Antibody Fv designs against a Pseudoteredinibacter glutaredoxin

The target was glutaredoxin from Pseudoteredinibacter: MSRMTKANILTLYQQSLCPYCIKTRKAIKRLDLKITMKDVGFSGKVRQELIKGGGKSQVPCLRIEGKNQATQWLYESADIIRYLESLKSASA

The starting Fv, numbered sequentially along each chain, was: VH: DVQLQESGPSLVKPSQTLSLTCSVTGDSVSDGIWSWIRKFPGNRLEYMGYVYIGGYTSYNPSLKSRISITRDTSKNQYYLDLNSVTTEDTATYYCANGNLIYWGQGTLVTVSA VL: DIVLTQSPATLSVTPGNSVSLSCRASQSVDDFLHWYQQKSHESPRLLIKYASELMSGIPSRFRGRGRGTRFRLSINSVETEDFGMYFCQQSANPLVTFGGGTKLEIK

Here is the predicted structure of the unmutated complex.
């Protein structure tokens, strides 16, 4: 029996005033999603975490952690928003 | 660590352009958000706007027709130009980074005949 | 525009007593609400980010709480170096706004 109902763990690396981060957060709110936020502008540790995992300091970046999958680091606000919208479409 | 320092005139006549420079060390103005804020007599803070990657700008709508924020990445500086000033533009002007953690010392600019 | 309303405008306190400052937002800012202290002749100093997260080097007598539209900054056992202006600031949208401030002064 498949247990494919568990959601991925999502973390958004962002900076509050970044225009693309604002666009992404607005989409998250519109979709009524609860996503952990990490601000790279307040913490060098968070910035290093993003660079080490994703390969660059650019924000926004969505970290996607799935069971039995390698962690994904998704850049570009348009791609992030399409991914989040696909989660709602799949659950509908 | 990031340090910011404002420089420019302390006295400007009405109708002139107020021009300020922010010199940045410890980070690059070509990356991230770089802000201007002012504090009026009476302690009211007003966010004026910022410059961002690729020269993108965002301005307070109350200033949009008068404000310009620009940068020179070779000097690691960014600038405020506020056109057509009046005595109501008398304030202490601050530059600051995008999360408003690092601020310059502030420079008082008086607009007076 | 998101309007931040701070109250009271002035708060007189004897050192050693505790105080609480309020900030109300005209619309939800979630936890994108930050608190600053500004003493005479100094630049603003960030005390608390994201409503409740104390910045490094800020004394633990400062505490922030709230989410959405109602926020509070508490100072437990006020010390003489705490007198000055306190501002809330929101970063929920591109137009940053500040509250009108609360002046904390010696009674």

All structures were modeled, and every effect on binding is a prediction drawn from them rather than a measurement.

1. Light K49→R and Y50→R were predicted to diminish binding sharply relative to the starting design. Both original side chains lay against target F42, and light Y50, in CDR-L2, also hydrogen-bonded to target Q14 and D39. The variant could not be placed reliably, but arginine may be a poor substitute for a ring that supplies both a flat surface and a hydroxyl.

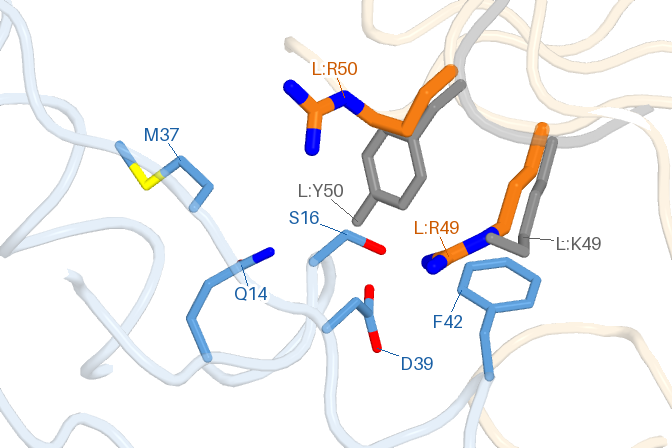
Light K49→R and Y50→R, laid onto the earlier pose near target Q14, D39 and F42, with old side chains gray, new ones orange and target residues blue. The close-ups each come from a single predicted structure, whose polar contacts are dashed; only those that persist from model to model count as bonds in the text.

2. Heavy Y52→R with light F32→W was expected to hurt. In CDR-H2, the tyrosine had covered target C18 and P19, whereas arginine reached only P19. In CDR-L1, tryptophan kept target R25 but lost S16. Heavy Y56 also left target P19, and light R67 approached target K29, a potentially repulsive pairing.

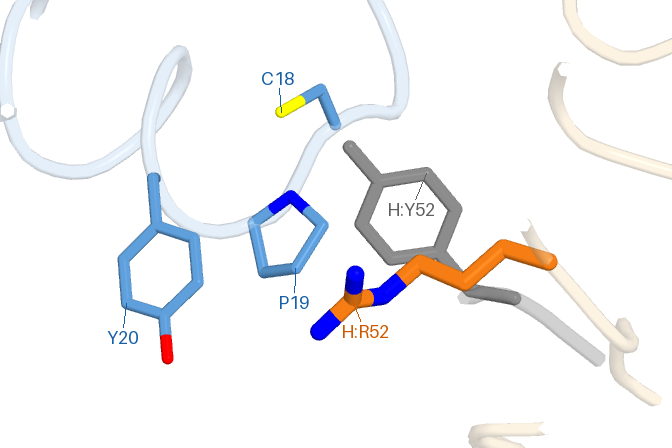
Heavy Y52→R beside target C18, P19 and Y20.

3. With heavy N99→I and light V96→L, the Fv was far less likely to bind, by the model. The CDR-H3 asparagine had hydrogen-bonded to target Q15 and D39, which an isoleucine side chain cannot do, and the CDR-L3 valine had rested on target L17. No dependable pose emerged, so the loss of polar partners remained only a plausible cause.

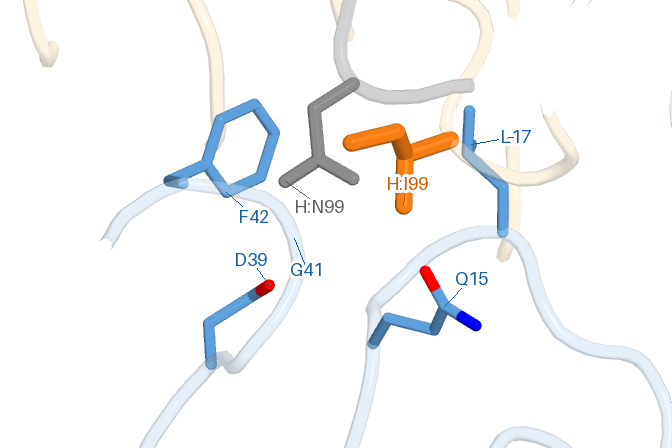
Heavy N99→I with target Q15, D39, G41 and F42.

4. Heavy Y50→W and light S91→N proved far inferior by the score. Heavy Y50, in CDR-H2, had hydrogen-bonded to the backbone of target L17; tryptophan instead leaned on target P19, which heavy Y56 no longer reached. Light N91 kept the serine's bond to target S16 and added a backbone bond to R25, so the tryptophan seemed the likelier culprit.

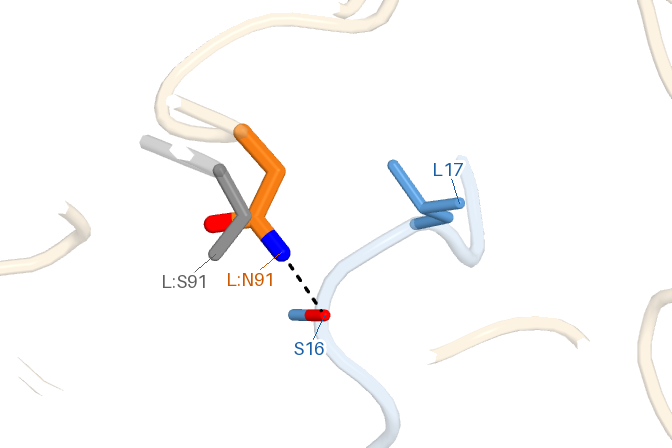
Light S91→N next to target S16 and L17.

5. Heavy G54→R and light M55→F were expected to enhance affinity. Heavy position 54, in CDR-H2, had no lasting target contact before or after. In CDR-L2, methionine had lain against target F42, while phenylalanine only grazed it. The contacts did not explain the gain. This design replaced the start as the current lead.

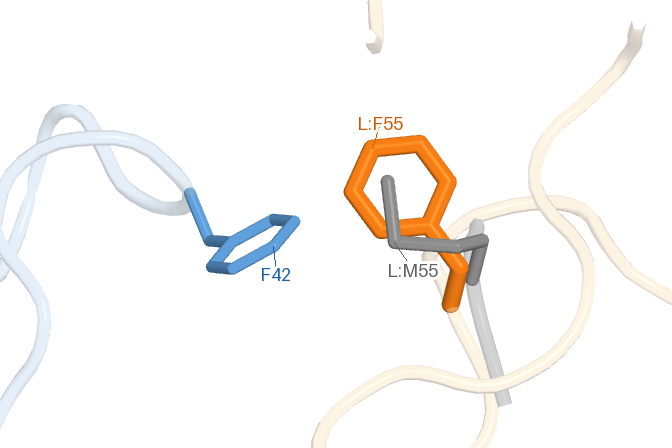
Light M55→F beside target F42.

6. Light L54→S with P94→A was predicted to boost binding. Neither residue at light 54 engaged the target, and in CDR-L3 the proline's contact with target I22 gave way to faint ones with L17 and I22. Alanine may have let the loop relax, although the contacts offered no clear reason. Both changes were carried forward.

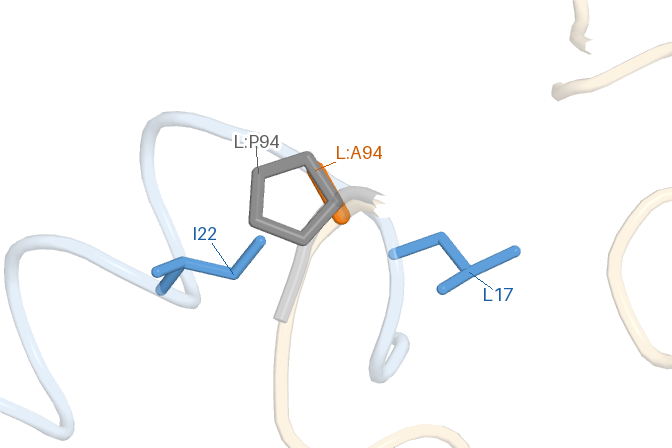
Light P94→A near target L17 and I22.

7. Heavy Y50→Q, heavy N99→V and light N93→L were expected to reduce affinity greatly. Glutamine preserved the bond to the target L17 backbone but not the tyrosine's packing there. Valine stayed against target G41 and F42 without the bonds to Q15 and D39, possibly leaving those polar groups unsatisfied. Light 93 remained peripheral, while heavy Y52 lost target C18 and heavy Y56 lost P19.

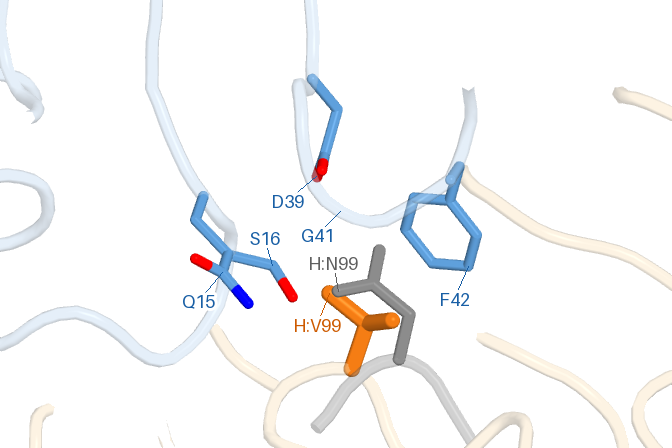
Heavy N99→V among target Q15, D39, G41 and F42.

8. The model rated light F32→W with A92→G far less likely to bind than the current lead. Tryptophan again lost target S16, lying on R25 and K26 instead, and glycine made only glancing contacts. Heavy Y50 lost its bond to target L17, and heavy Y52 and Y56 left P19. The larger ring may have shifted the Fv, and a new salt bridge from heavy D27 to target R47 did not compensate.

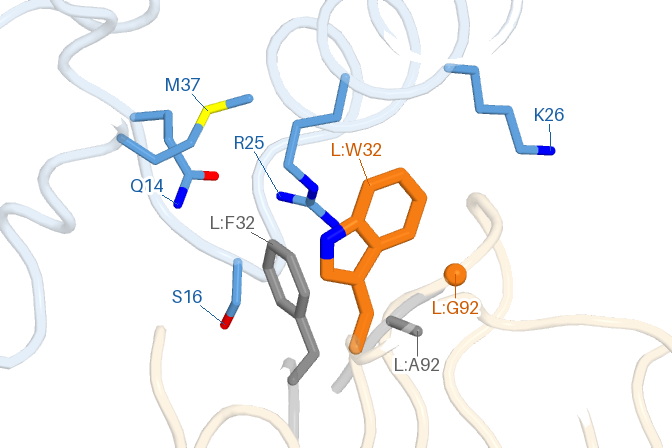
Light F32→W and A92→G near target S16, R25 and K26.

9. Heavy N99→P, light S91→T and light A94→P were expected to hurt badly. Heavy P99 retained contact with target G41 and F42 but could not bond to Q15 or D39. Threonine touched target S16 without the serine's hydrogen bond, though it gained a backbone bond to R25, and light P94 merely brushed the target. Heavy Y50 also lost its bond to target L17, so polar anchoring apparently suffered at several points.

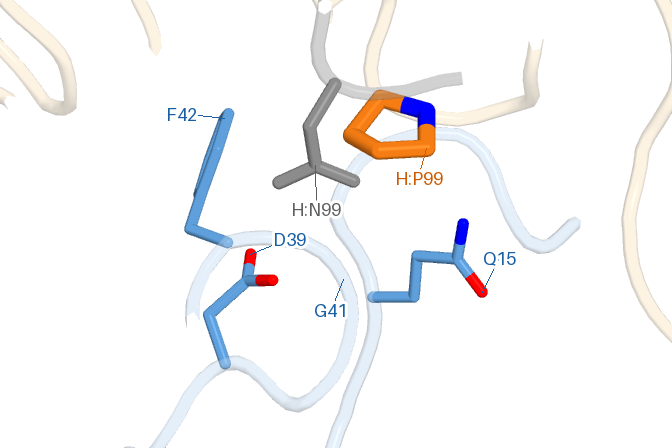
Heavy N99→P with target Q15, D39, G41 and F42.

10. Heavy I101→V, light A92→L and light N93→T gave a design that was superior by the score. The smaller CDR-H3 valine still met target F42, and light 93 stayed marginal. Light 92, previously just in reach of target R25, now formed a backbone hydrogen bond with it, and heavy D27 gained a salt bridge to target R47. These additions, made with the central bonds intact, probably accounted for the gain. The design became the current lead.

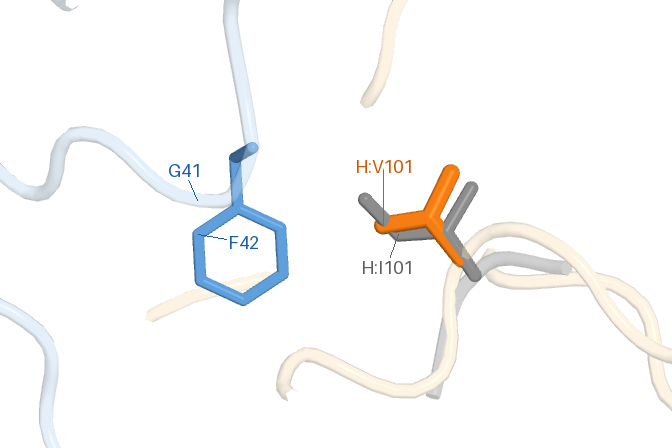
Heavy I101→V beside target G41 and F42.

11. Binding was predicted to diminish with heavy Y52→E and light H34→L. Glutamate gave up the tyrosine's contacts with target C18 and P19, a largely nonpolar patch that seems ill suited to a charge. Leucine, like the CDR-L1 histidine, lay against target F42, but light F55 lost its contact there. A new salt bridge between heavy D31 and target R47 was not enough.

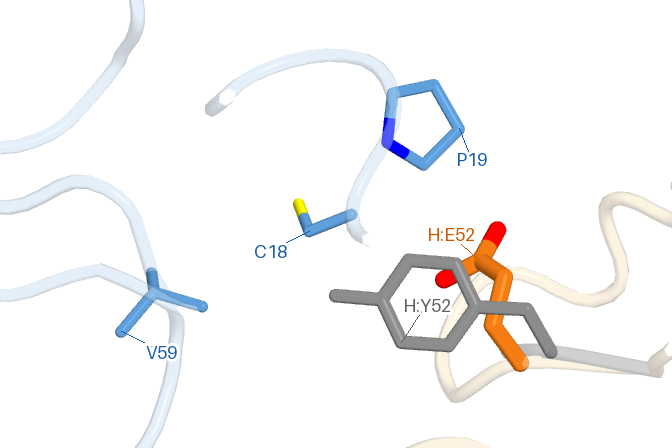
Heavy Y52→E near target C18, P19 and V59.

12. Heavy N99→P and light S91→T, this time without the change at light 94, were expected to reduce affinity. Threonine kept the hydrogen bond to target S16 and added contact with L17. Proline again forfeited the bonds to target Q15 and D39, the more probable source of the loss, and light F55 slipped from target F42.

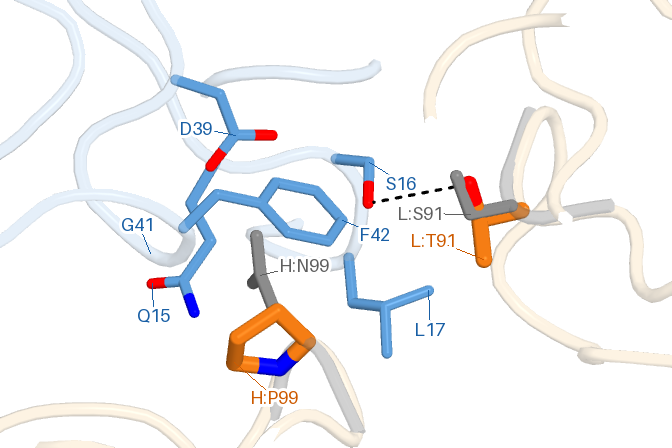
Heavy N99→P and light S91→T around target Q15, S16, L17 and D39.

13. Heavy D27→W, Y50→M and N99→I were far inferior by the score. They removed the side chains that had formed the salt bridge to target R47 and the hydrogen bonds to L17, Q15 and D39. Nonpolar replacements presumably could not serve those partners, but the pose was too uncertain to show new contacts.

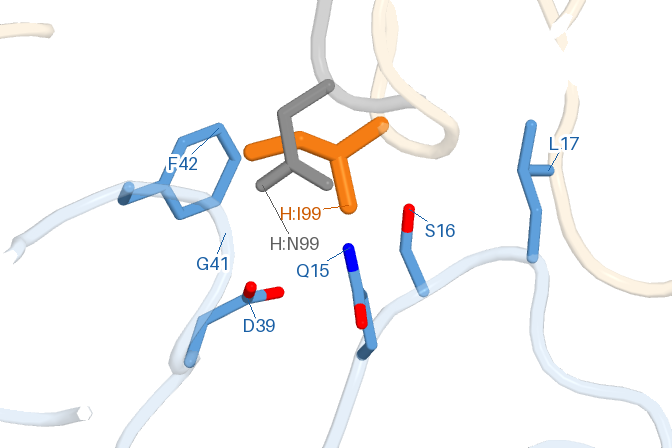
Heavy N99→I near target Q15, L17, D39 and F42.

14. Heavy G98→K with N99→D was predicted to diminish binding severely. Lysine pressed against target Q15 and G41, where the CDR-H3 glycine had made little contact. Aspartate bonded to target S16 instead of Q15 and D39, and put its negative charge near D39. It matches asparagine in size but lacks the amide donor, so repulsion probably replaced attraction. The salt bridge to target R47 also disappeared.

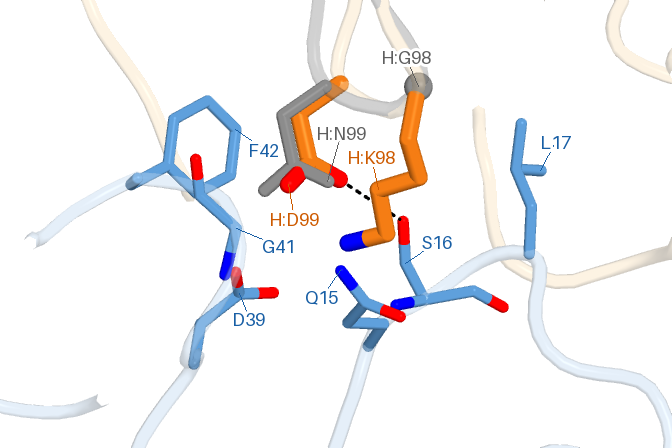
Heavy G98→K and N99→D among target Q15, S16, D39 and G41.

15. Heavy V101→L and light K49→I were expected to leave affinity about unchanged. Leucine only skimmed target G41 and F42, while isoleucine maintained the framework lysine's contact with F42. This suggested that light 49 contributed nonpolar surface more than charge. Neither change was kept.

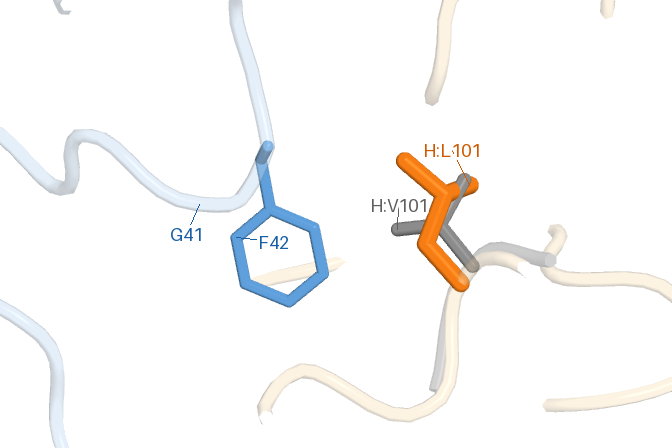
Heavy V101→L beside target G41 and F42.

16. Heavy D31→G, Y56→R and G98→N made binding less likely, by the model. Glycine dropped a faint contact with target R47, and arginine traded the tyrosine's packing on target P19 for a hydrogen bond to Y20. Heavy N98 bonded to target Q15, but heavy N99 lost its own bond there, and light F55 left target F42. The new bonds thus appeared to come at the expense of existing contacts.

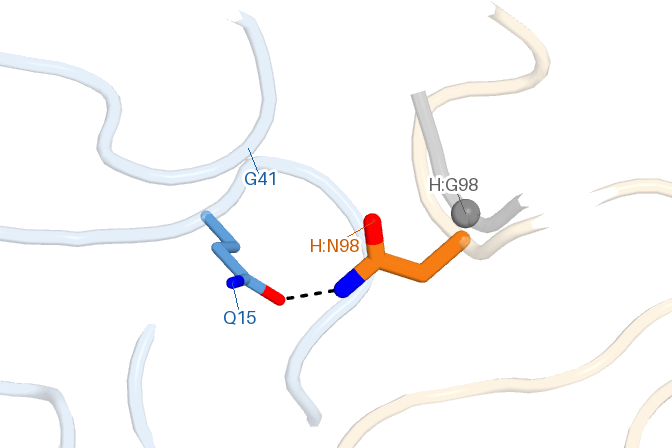
Heavy G98→N next to target Q15 and G41.

Design 10 was the best overall, with a confidently modeled interface and much better predicted binding than the start. It carried heavy G54→R and I101→V, and light L54→S, M55→F, A92→L, N93→T and P94→A.

Its sequence was: VH: DVQLQESGPSLVKPSQTLSLTCSVTGDSVSDGIWSWIRKFPGNRLEYMGYVYIRGYTSYNPSLKSRISITRDTSKNQYYLDLNSVTTEDTATYYCANGNLVYWGQGTLVTVSA VL: DIVLTQSPATLSVTPGNSVSLSCRASQSVDDFLHWYQQKSHESPRLLIKYASESFSGIPSRFRGRGRGTRFRLSINSVETEDFGMYFCQQSLTALVTFGGGTKLEIK

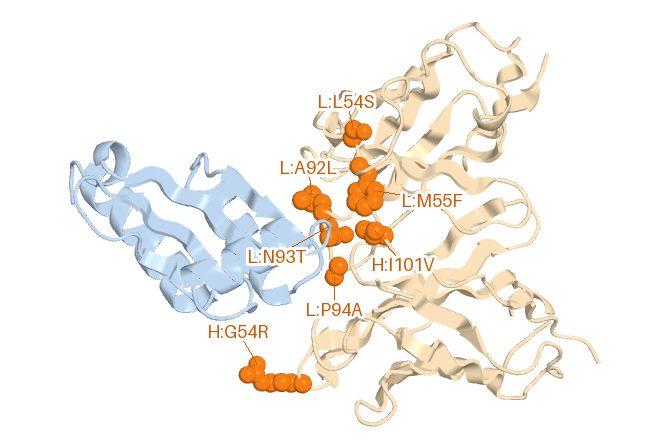
The final complex, with the target pale blue, the Fv pale orange and side chains differing from the start as orange spheres.

Changes were always combined, so preferences at single positions are inferences. The predictions favored a neutral amide at heavy 99 for target Q15 and D39, and hydroxyl groups from light Y50 for Q14 and D39, heavy Y50 for the L17 backbone, and light S91 for S16. They favored aromatic cover of target C18 and P19 by heavy Y52 and Y56, with phenylalanine rather than tryptophan at light 32. Target L17 was met by aliphatic heavy I33 and light V96, and F42 was enclosed by nonpolar surfaces of heavy V101 and light H34, L46, K49, Y50 and F55. At the edges, acidic heavy D27 and light D30 paired with target R47 and K29, and light L92 made a backbone bond to R25.

The predictions disfavored nonpolar or acidic residues at heavy 99, charged replacements for the interface tyrosines, and any tested substitute for heavy Y50. They favored conservative or peripheral changes that left the central hydrogen bonds intact.